# Side-chain requirements of a minibinder for the Zasp PDZ domain

The target was the PDZ domain of Zasp, a PDZ and LIM domain protein of *Drosophila melanogaster* muscle. Its binding site combined a strand with neighbouring helices and loops, and the starting design was a helical minibinder of 94 residues.

Target sequence: QIKLSRFDAQPWGFRLQGGTDFAQPLLVQKVNAGSLSEQAGLQPGDAVVKINDVDVFNLRHKDAQDIVVRSGNNFVITVQRGG

Starting binder sequence: SEREFREMLEELERIVRRMRRRARELMGLRAYDESDAWDQQADQYAEAARMLRRLLRRGEVDERAERYLRKLLANAKEDLEDIRELVARVRRAQ

Computed backbone of the complex, before any changes:
């Protein structure tokens, strides 16, 4: 579990790829160096399992992004790494 | 057919450009998170379109690729309506 918090809507510094709308698993595509996401421990290739206790296995890419956007300055992302 | 595939792919590419235009409208309205999220959605469609265009250039279009493109196009049309409605809502809130 990785908790992200920020002030004043500064960029989180990560990108997601995939989702059911693209017939691909939801993964962390990129983590910007020096970002809040990197500092919180997010890594490229992390498989996203939950966002704020919402299971993402049947979500579109956009649905997952909407959860993050609606969360404002705090959210929790649960990832699975390496197996 | 390859002609139908090409026409659908061209339509998808046009929708991507429209989505990016709407995301820029959100940026201008200071809806930064929404703009970024929608620009990322457009990027995903653009990446998929590039892969599908590669298949078309190689003559490797099959039924699976055609089904995938139809699904992408249907989703993209829905997304374009969604971002249009979002822009309208944000504009009204100004």
């Amino acid at each position: 579990q990785i908790k992200l918090s920020r002030f004043d809507a500064q960029p989180w510094g990560f990108r997601l790829q995939g989702g059911t709308d693209f017939a691909q698993p939801l993964l962390v595509q990129k983590v910007n160096a020096g970002s809040l996401s990197e500092q919180a421990g997010l890594q490229p290739g992390d498989a996203v399992v939950k966002i704020n206790d919402v299971d993402v296995f049947n979500l579109r890419h956009k649905d997952a992004q909407d959860i993050v956007v609606r969360s404002g300055n705090n959210f929790v992302i649960t990832v699975q790494r390496g197996g | 057919s390859e002609r139908e595939f090409r026409e659908m792919l061209e339509e998808l590419e046009r929708i991507v450009r429209r989505m990016r235009r709407r995301a820029r409208e959100l940026m201008g309205l200071r809806a930064y998170d929404e703009s970024d999220a929608w620009d990322q959605q457009a990027d995903q469609y653009a990446e998929a379109a590039r892969m599908l265009r590669r298949l078309l250039r190689r003559g490797e279009v099959d039924e699976r690729a055609e089904r995938y493109l139809r699904k992408l196009l249907a989703n993209a049309k829905e997304d374009l309506e969604d971002i249009r409605e979002l822009v309208a809502r944000v504009r009204r809130a100004q």

On the target, the strand ran from Phe14 to Gln17. Helical segments contributed Asp21, Phe22, His61, Lys62, Gln65 and Val69, and loops contributed Arg6, Gly18, Ala23 and Arg60. The binder faced this surface with its second and third helices.

All structures and binding outcomes were computed predictions rather than measurements. Each variant was made from the best design so far, and its replacements were carried forward only where stated.

## The surface around target Phe22

Against the starting design, p.Tyr45Ile likely lost on binding. Binder Tyr45, in helix 2, had rested against target Phe22, and the variant could not be placed reliably on the target. A shorter, branched side chain may have fitted less well in this setting.

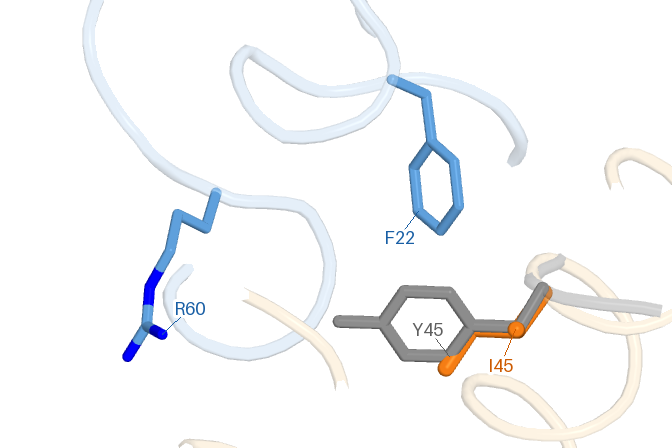
The p.Tyr45Ile replacement beside target Phe22 and Arg60, with the old side chain in gray, the new one in orange and target residues in blue. These views use one predicted model apiece and draw its polar contacts as dashes; the description keeps to bonds found in a majority of the models.

The p.Lys71Glu/p.Leu72Ile variant was predicted to bind less well. In binder helix 3, Lys71 had only grazed target Thr20, and Glu71 made no lasting contact. Ile72 still met target Phe22, while binder Asp79 and Asp82 gained salt bridges to target Lys62, so the contacts did not explain the loss.

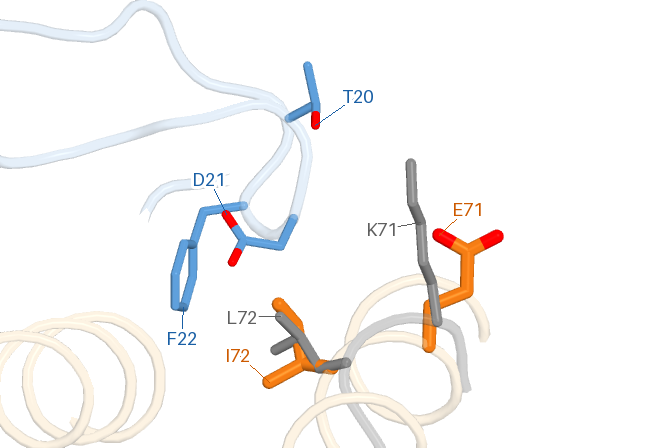
The p.Lys71Glu/p.Leu72Ile replacements with target Thr20, Asp21 and Phe22.

The replacement p.Leu72His was expected to weaken the complex. Binder Leu72 had lain against target Phe22, whereas histidine left the binding mode uncertain. Its polar ring was plausibly a poorer partner for that hydrophobic side chain.

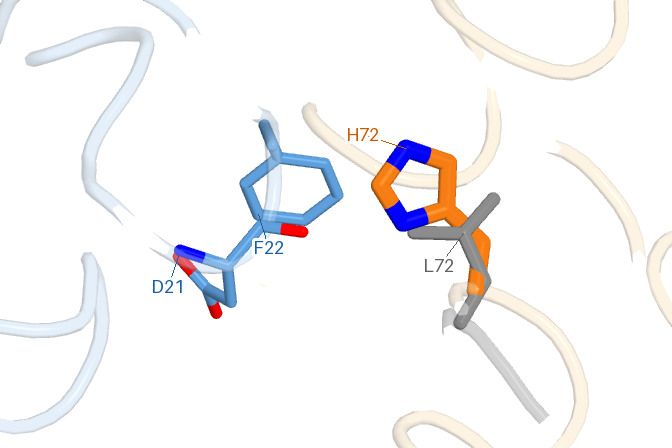
The p.Leu72His replacement with target Asp21 and Phe22.

Against the best design so far, still the starting sequence, p.Trp38Tyr/p.Gln41Leu won on predicted binding and was carried forward. In helix 2, Tyr38 preserved the tryptophan's contact with target Lys62. Leu41 gave up the glutamine's hydrogen bonds to target Asp21 and the Lys62 backbone but stayed nestled among target Phe22, His61 and Lys62. Elsewhere, binder Asp39 and Asp82 formed salt bridges with target Arg15 and Lys62, respectively, and binder Asn75 met target Arg60. Leucine may have suited the surrounding rings and lysine carbon chain, although neither replacement was tested alone.

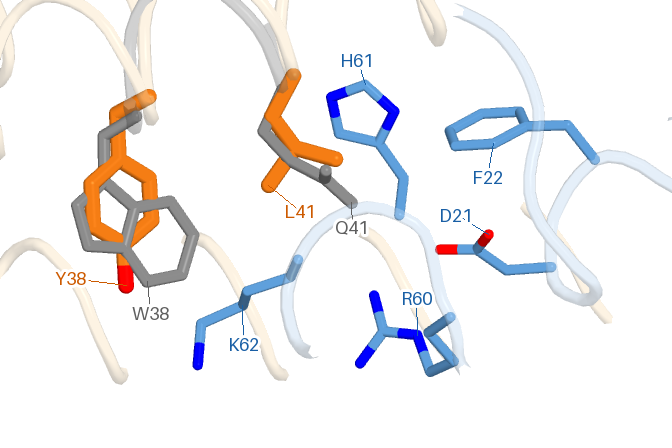
The p.Trp38Tyr/p.Gln41Leu replacements with target Asp21, Phe22, His61 and Lys62.

## The face toward target Arg6 and Arg15

The p.Asp33Ser variant was predicted to bind far worse. Binder Asp33, in helix 2, had paired with target Arg6 and leaned on target Val69. Serine lost the salt bridge and scarcely reached the valine. Binder Tyr38 also parted from target Lys62, while binder Asn75 and Asp79 left target Arg60, the aspartate switching to Lys62. The charge at position 33 may therefore have helped to seat the whole binder.

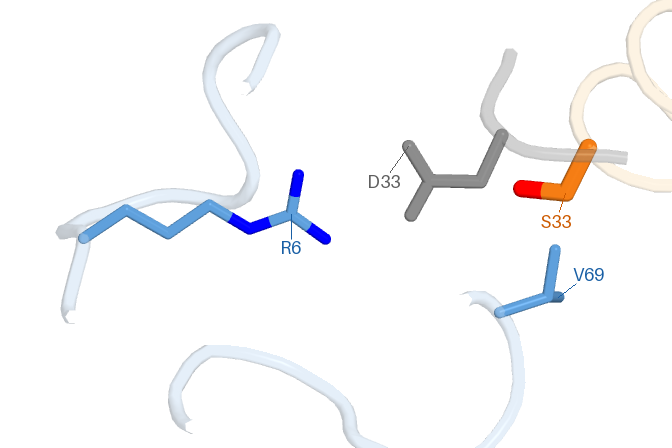
The p.Asp33Ser replacement with target Arg6 and Val69.

The pair p.Asp33Phe/p.Asp39Asn was expected to weaken the complex greatly. It removed the helix 2 carboxylates that had paired with target Arg6 and Arg15, and no dependable bound arrangement emerged. Lost charge complementarity was a likely cause, though the share of each replacement was unknown.

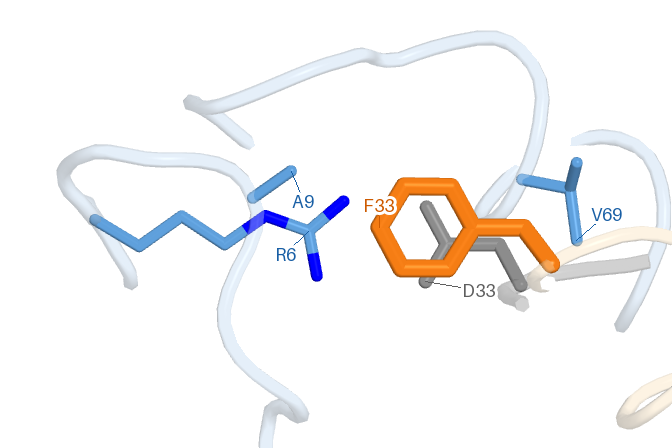
The p.Asp33Phe replacement with target Arg6, Ala9 and Val69.

Against the best design so far, p.Gln40Trp/p.Asp43Trp lost heavily on predicted binding. In helix 2, Gln40 had lain along target Arg15 and hydrogen-bonded to target Gln65 and the Leu16 backbone, while binder Asp43 had formed a salt bridge with Arg15. The variant's position on the target was uncertain, perhaps because bulky indoles could not reproduce this polar network.

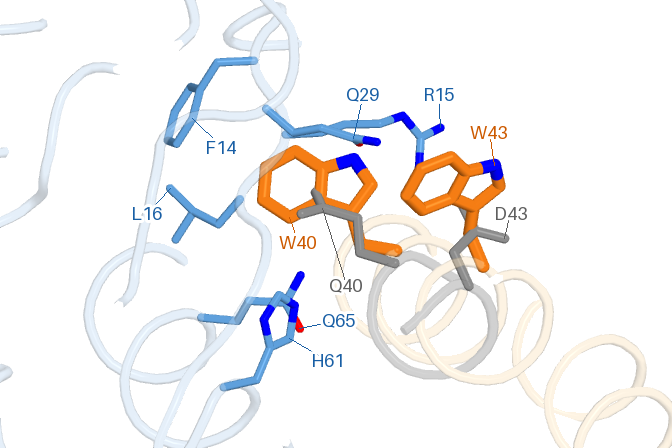
The p.Gln40Trp/p.Asp43Trp replacements with target Arg15, Leu16, His61 and Gln65.

## Binder helix 3 and the target strand

The p.Asn75Val variant was predicted to bind more weakly. Binder Asn75, in helix 3, had rested against target Arg60, whereas valine only brushed that residue and target Asp21. Binder Asp79 also lost its salt bridge to Arg60. Valine may have been too short to maintain the packing.

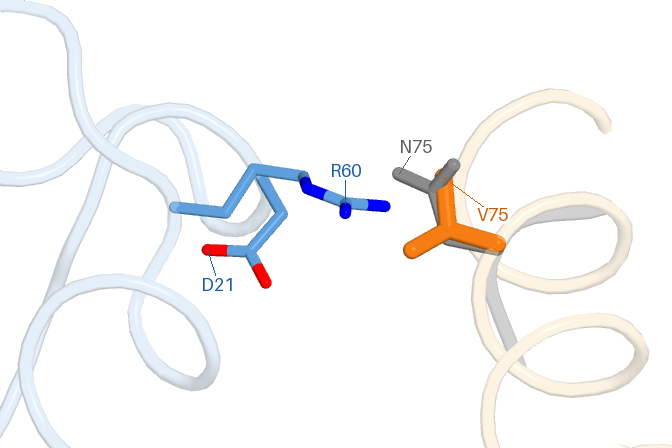
The p.Asn75Val replacement with target Asp21 and Arg60.

The replacement p.Tyr68Phe was expected to strengthen the complex and was retained. Removing the hydroxyl from this helix 3 residue eliminated a hydrogen bond to the backbone of target Phe22, but the ring still lay against that residue. The bond may not have repaid the cost of taking the hydroxyl out of water.

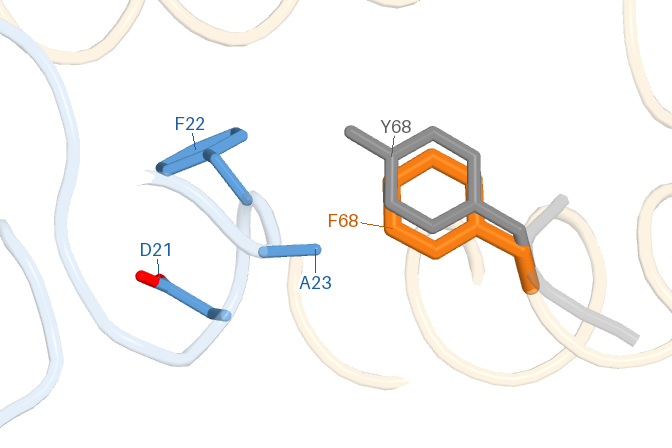
The p.Tyr68Phe replacement with target Asp21, Phe22 and Ala23.

Against the best design so far, p.Gln40Tyr lost by a wide margin in predicted binding. Tyrosine still touched target Arg15 but lacked the glutamine's hydrogen bonds to target Gln65 and the Leu16 backbone. The salt bridges that binder Asp36 and Asp39 had made with Arg15 also disappeared, suggesting that the ring disturbed the surrounding polar network.

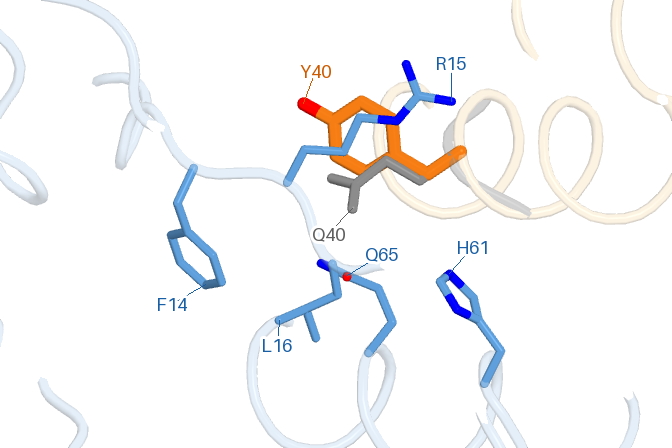
The p.Gln40Tyr replacement with target Arg15, Leu16 and Gln65.

The p.Gln44Asn/p.Asn75Ile variant was predicted to bind better and became the best design so far. In helix 2, the shorter Asn44 no longer reached target His61, but it kept contact with target Gln17 and Phe22 and hydrogen-bonded to the target backbone at Leu16 as well as Gly18. In helix 3, Ile75 lay against target Asp21 in addition to Arg60. Binder Glu78 took over from Asp79 in pairing with Arg60, leaving Asp79 near the like charge of Asp21, and binder Tyr45 lost a hydrogen bond to Arg60. Better backbone bonding, broader packing or both may have outweighed these costs.

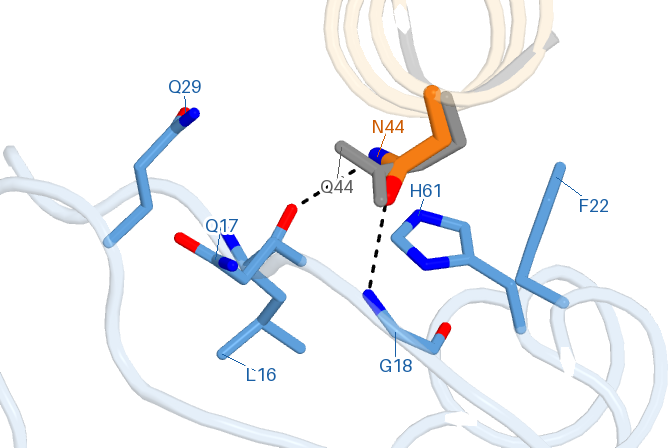
The p.Gln44Asn replacement with target Leu16, Gln17, Gly18 and Phe22.

The pair p.Asp43Glu/p.Ile75Met was expected to weaken the complex. Despite keeping the charge, binder Glu43 lost the salt bridge to target Arg15 and hardly touched it, while Met75 retained the isoleucine's contacts. Target Arg60 returned from binder Glu78 to Tyr45 and Asp79, and that aspartate left target Asp21 and met target Lys62. Side-chain length at position 43 may have mattered, but its effect was not isolated.

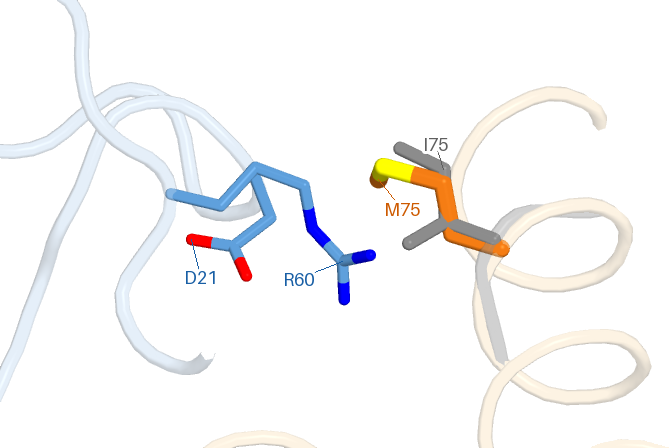
The p.Ile75Met replacement with target Asp21 and Arg60.

## The centre and margins of the interface

Against the best design so far, p.Tyr45Ile/p.Ala74Pro likely tied on binding and was not kept. Ile45 met target Phe22 as the tyrosine had, and neither residue at position 74, in helix 3, steadily touched the target. Binder Leu72 gained contact with target Asp21, while binder Leu41 lost contact with target Lys62. Because p.Tyr45Ile alone had fared worse earlier, its effect seemed to depend on the surrounding sequence. Proline usually destabilizes helices, so the tie was no assurance of sound folding.

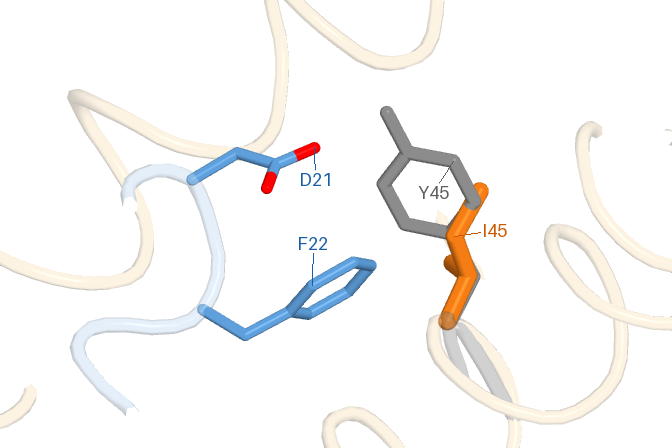
The p.Tyr45Ile replacement with target Asp21 and Phe22.

The p.Gln40Asp/p.Phe68Arg variant was predicted to bind far worse. Binder Asp40 kept the glutamine's partners and added a hydrogen bond to target His61. Binder Arg68 bonded to the backbone of target Phe22 but lost the phenylalanine's packing. Either that loss or the cost of burying a new charge could have been responsible.

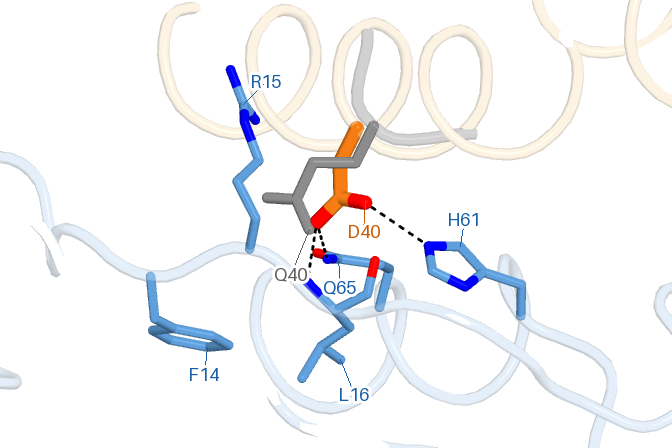
The p.Gln40Asp replacement with target Arg15, Leu16, His61 and Gln65.

The replacement p.Asp82Glu was expected to leave binding about unchanged and was not adopted. Either acid at this helix 3 position lay against target Lys62 and formed a salt bridge with it. The flexible lysine presumably accommodated the extra length.

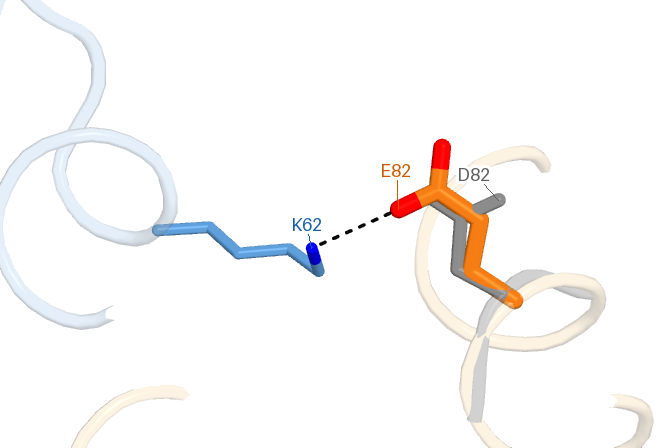
The p.Asp82Glu replacement with target Lys62.

Against the best design so far, p.Met51Arg/p.Lys77Arg roughly tied in predicted binding and was set aside. Neither original residue had a persistent target contact. Arg51, in helix 2, merely grazed target Gln24, and Arg77, in helix 3, remained unengaged, consistent with both lying outside the main interface.

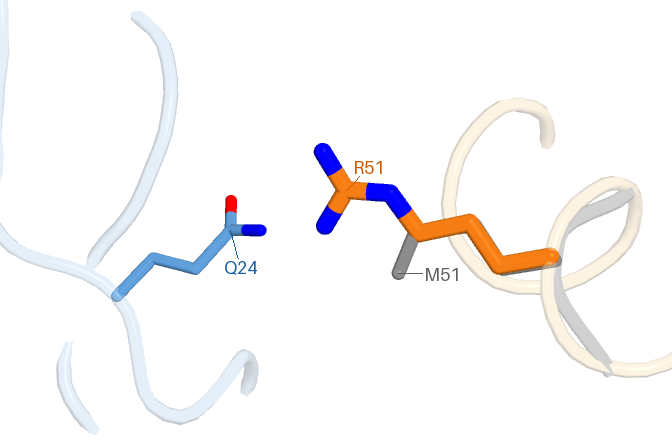
The p.Met51Arg replacement with target Gln24.

The p.Asp33Trp/p.Asp36Asn variant was predicted to bind much more weakly. The original helix 2 aspartates had paired with target Arg6 and Arg15, respectively, and the variant had no well-defined placement. The result again pointed to a need for acids opposite these arginines, although the bulk of tryptophan may also have contributed.

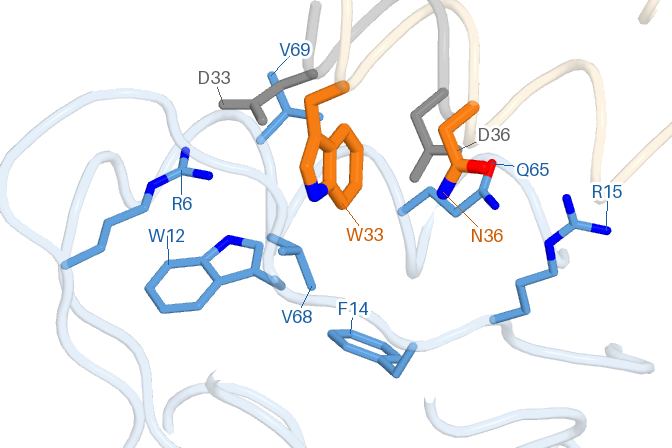
The p.Asp33Trp/p.Asp36Asn replacements with target Arg6, Trp12, Arg15 and Val69.

## The interface as a whole

The best design overall carried p.Trp38Tyr/p.Gln41Leu/p.Gln44Asn/p.Tyr68Phe/p.Asn75Ile. It was predicted to bind far better than the starting design, and its interface was modelled with confidence.

Final binder sequence: SEREFREMLEELERIVRRMRRRARELMGLRAYDESDAYDQLADNYAEAARMLRRLLRRGEVDERAERFLRKLLAIAKEDLEDIRELVARVRRAQ

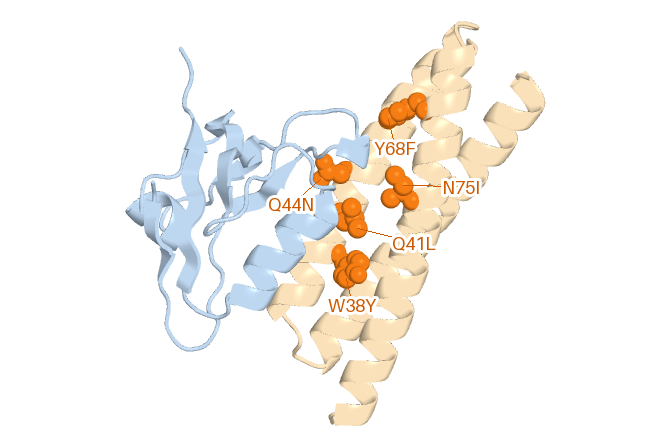
The final complex, with the target in pale blue, the binder in pale orange and side chains that differ from the start as orange spheres.

The predictions favoured an acidic helix 2, with Asp33 opposite target Arg6 and Asp36, Asp39 and Asp43 around target Arg15. They also favoured amides that reached the target backbone, namely binder Gln40 and Asn44. Around target Phe22, the preferred binder surface was largely hydrophobic, comprising Leu41, Tyr45, Phe68 and Leu72. Binder Ile75 and Glu78 faced target Arg60, while binder Tyr38 and either acid at position 82 faced target Lys62. The support for Tyr38, Leu41, Asn44 and Ile75 came only from paired replacements.

The largest predicted losses came from variants that replaced binder Asp33 or Gln40, making these the first residues to preserve. The predictions also argued against valine at binder position 75, histidine at 72 and, less directly, lengthening Asp43. At position 68, they favoured a plain aromatic ring against target Phe22 over a hydrogen bond to its backbone.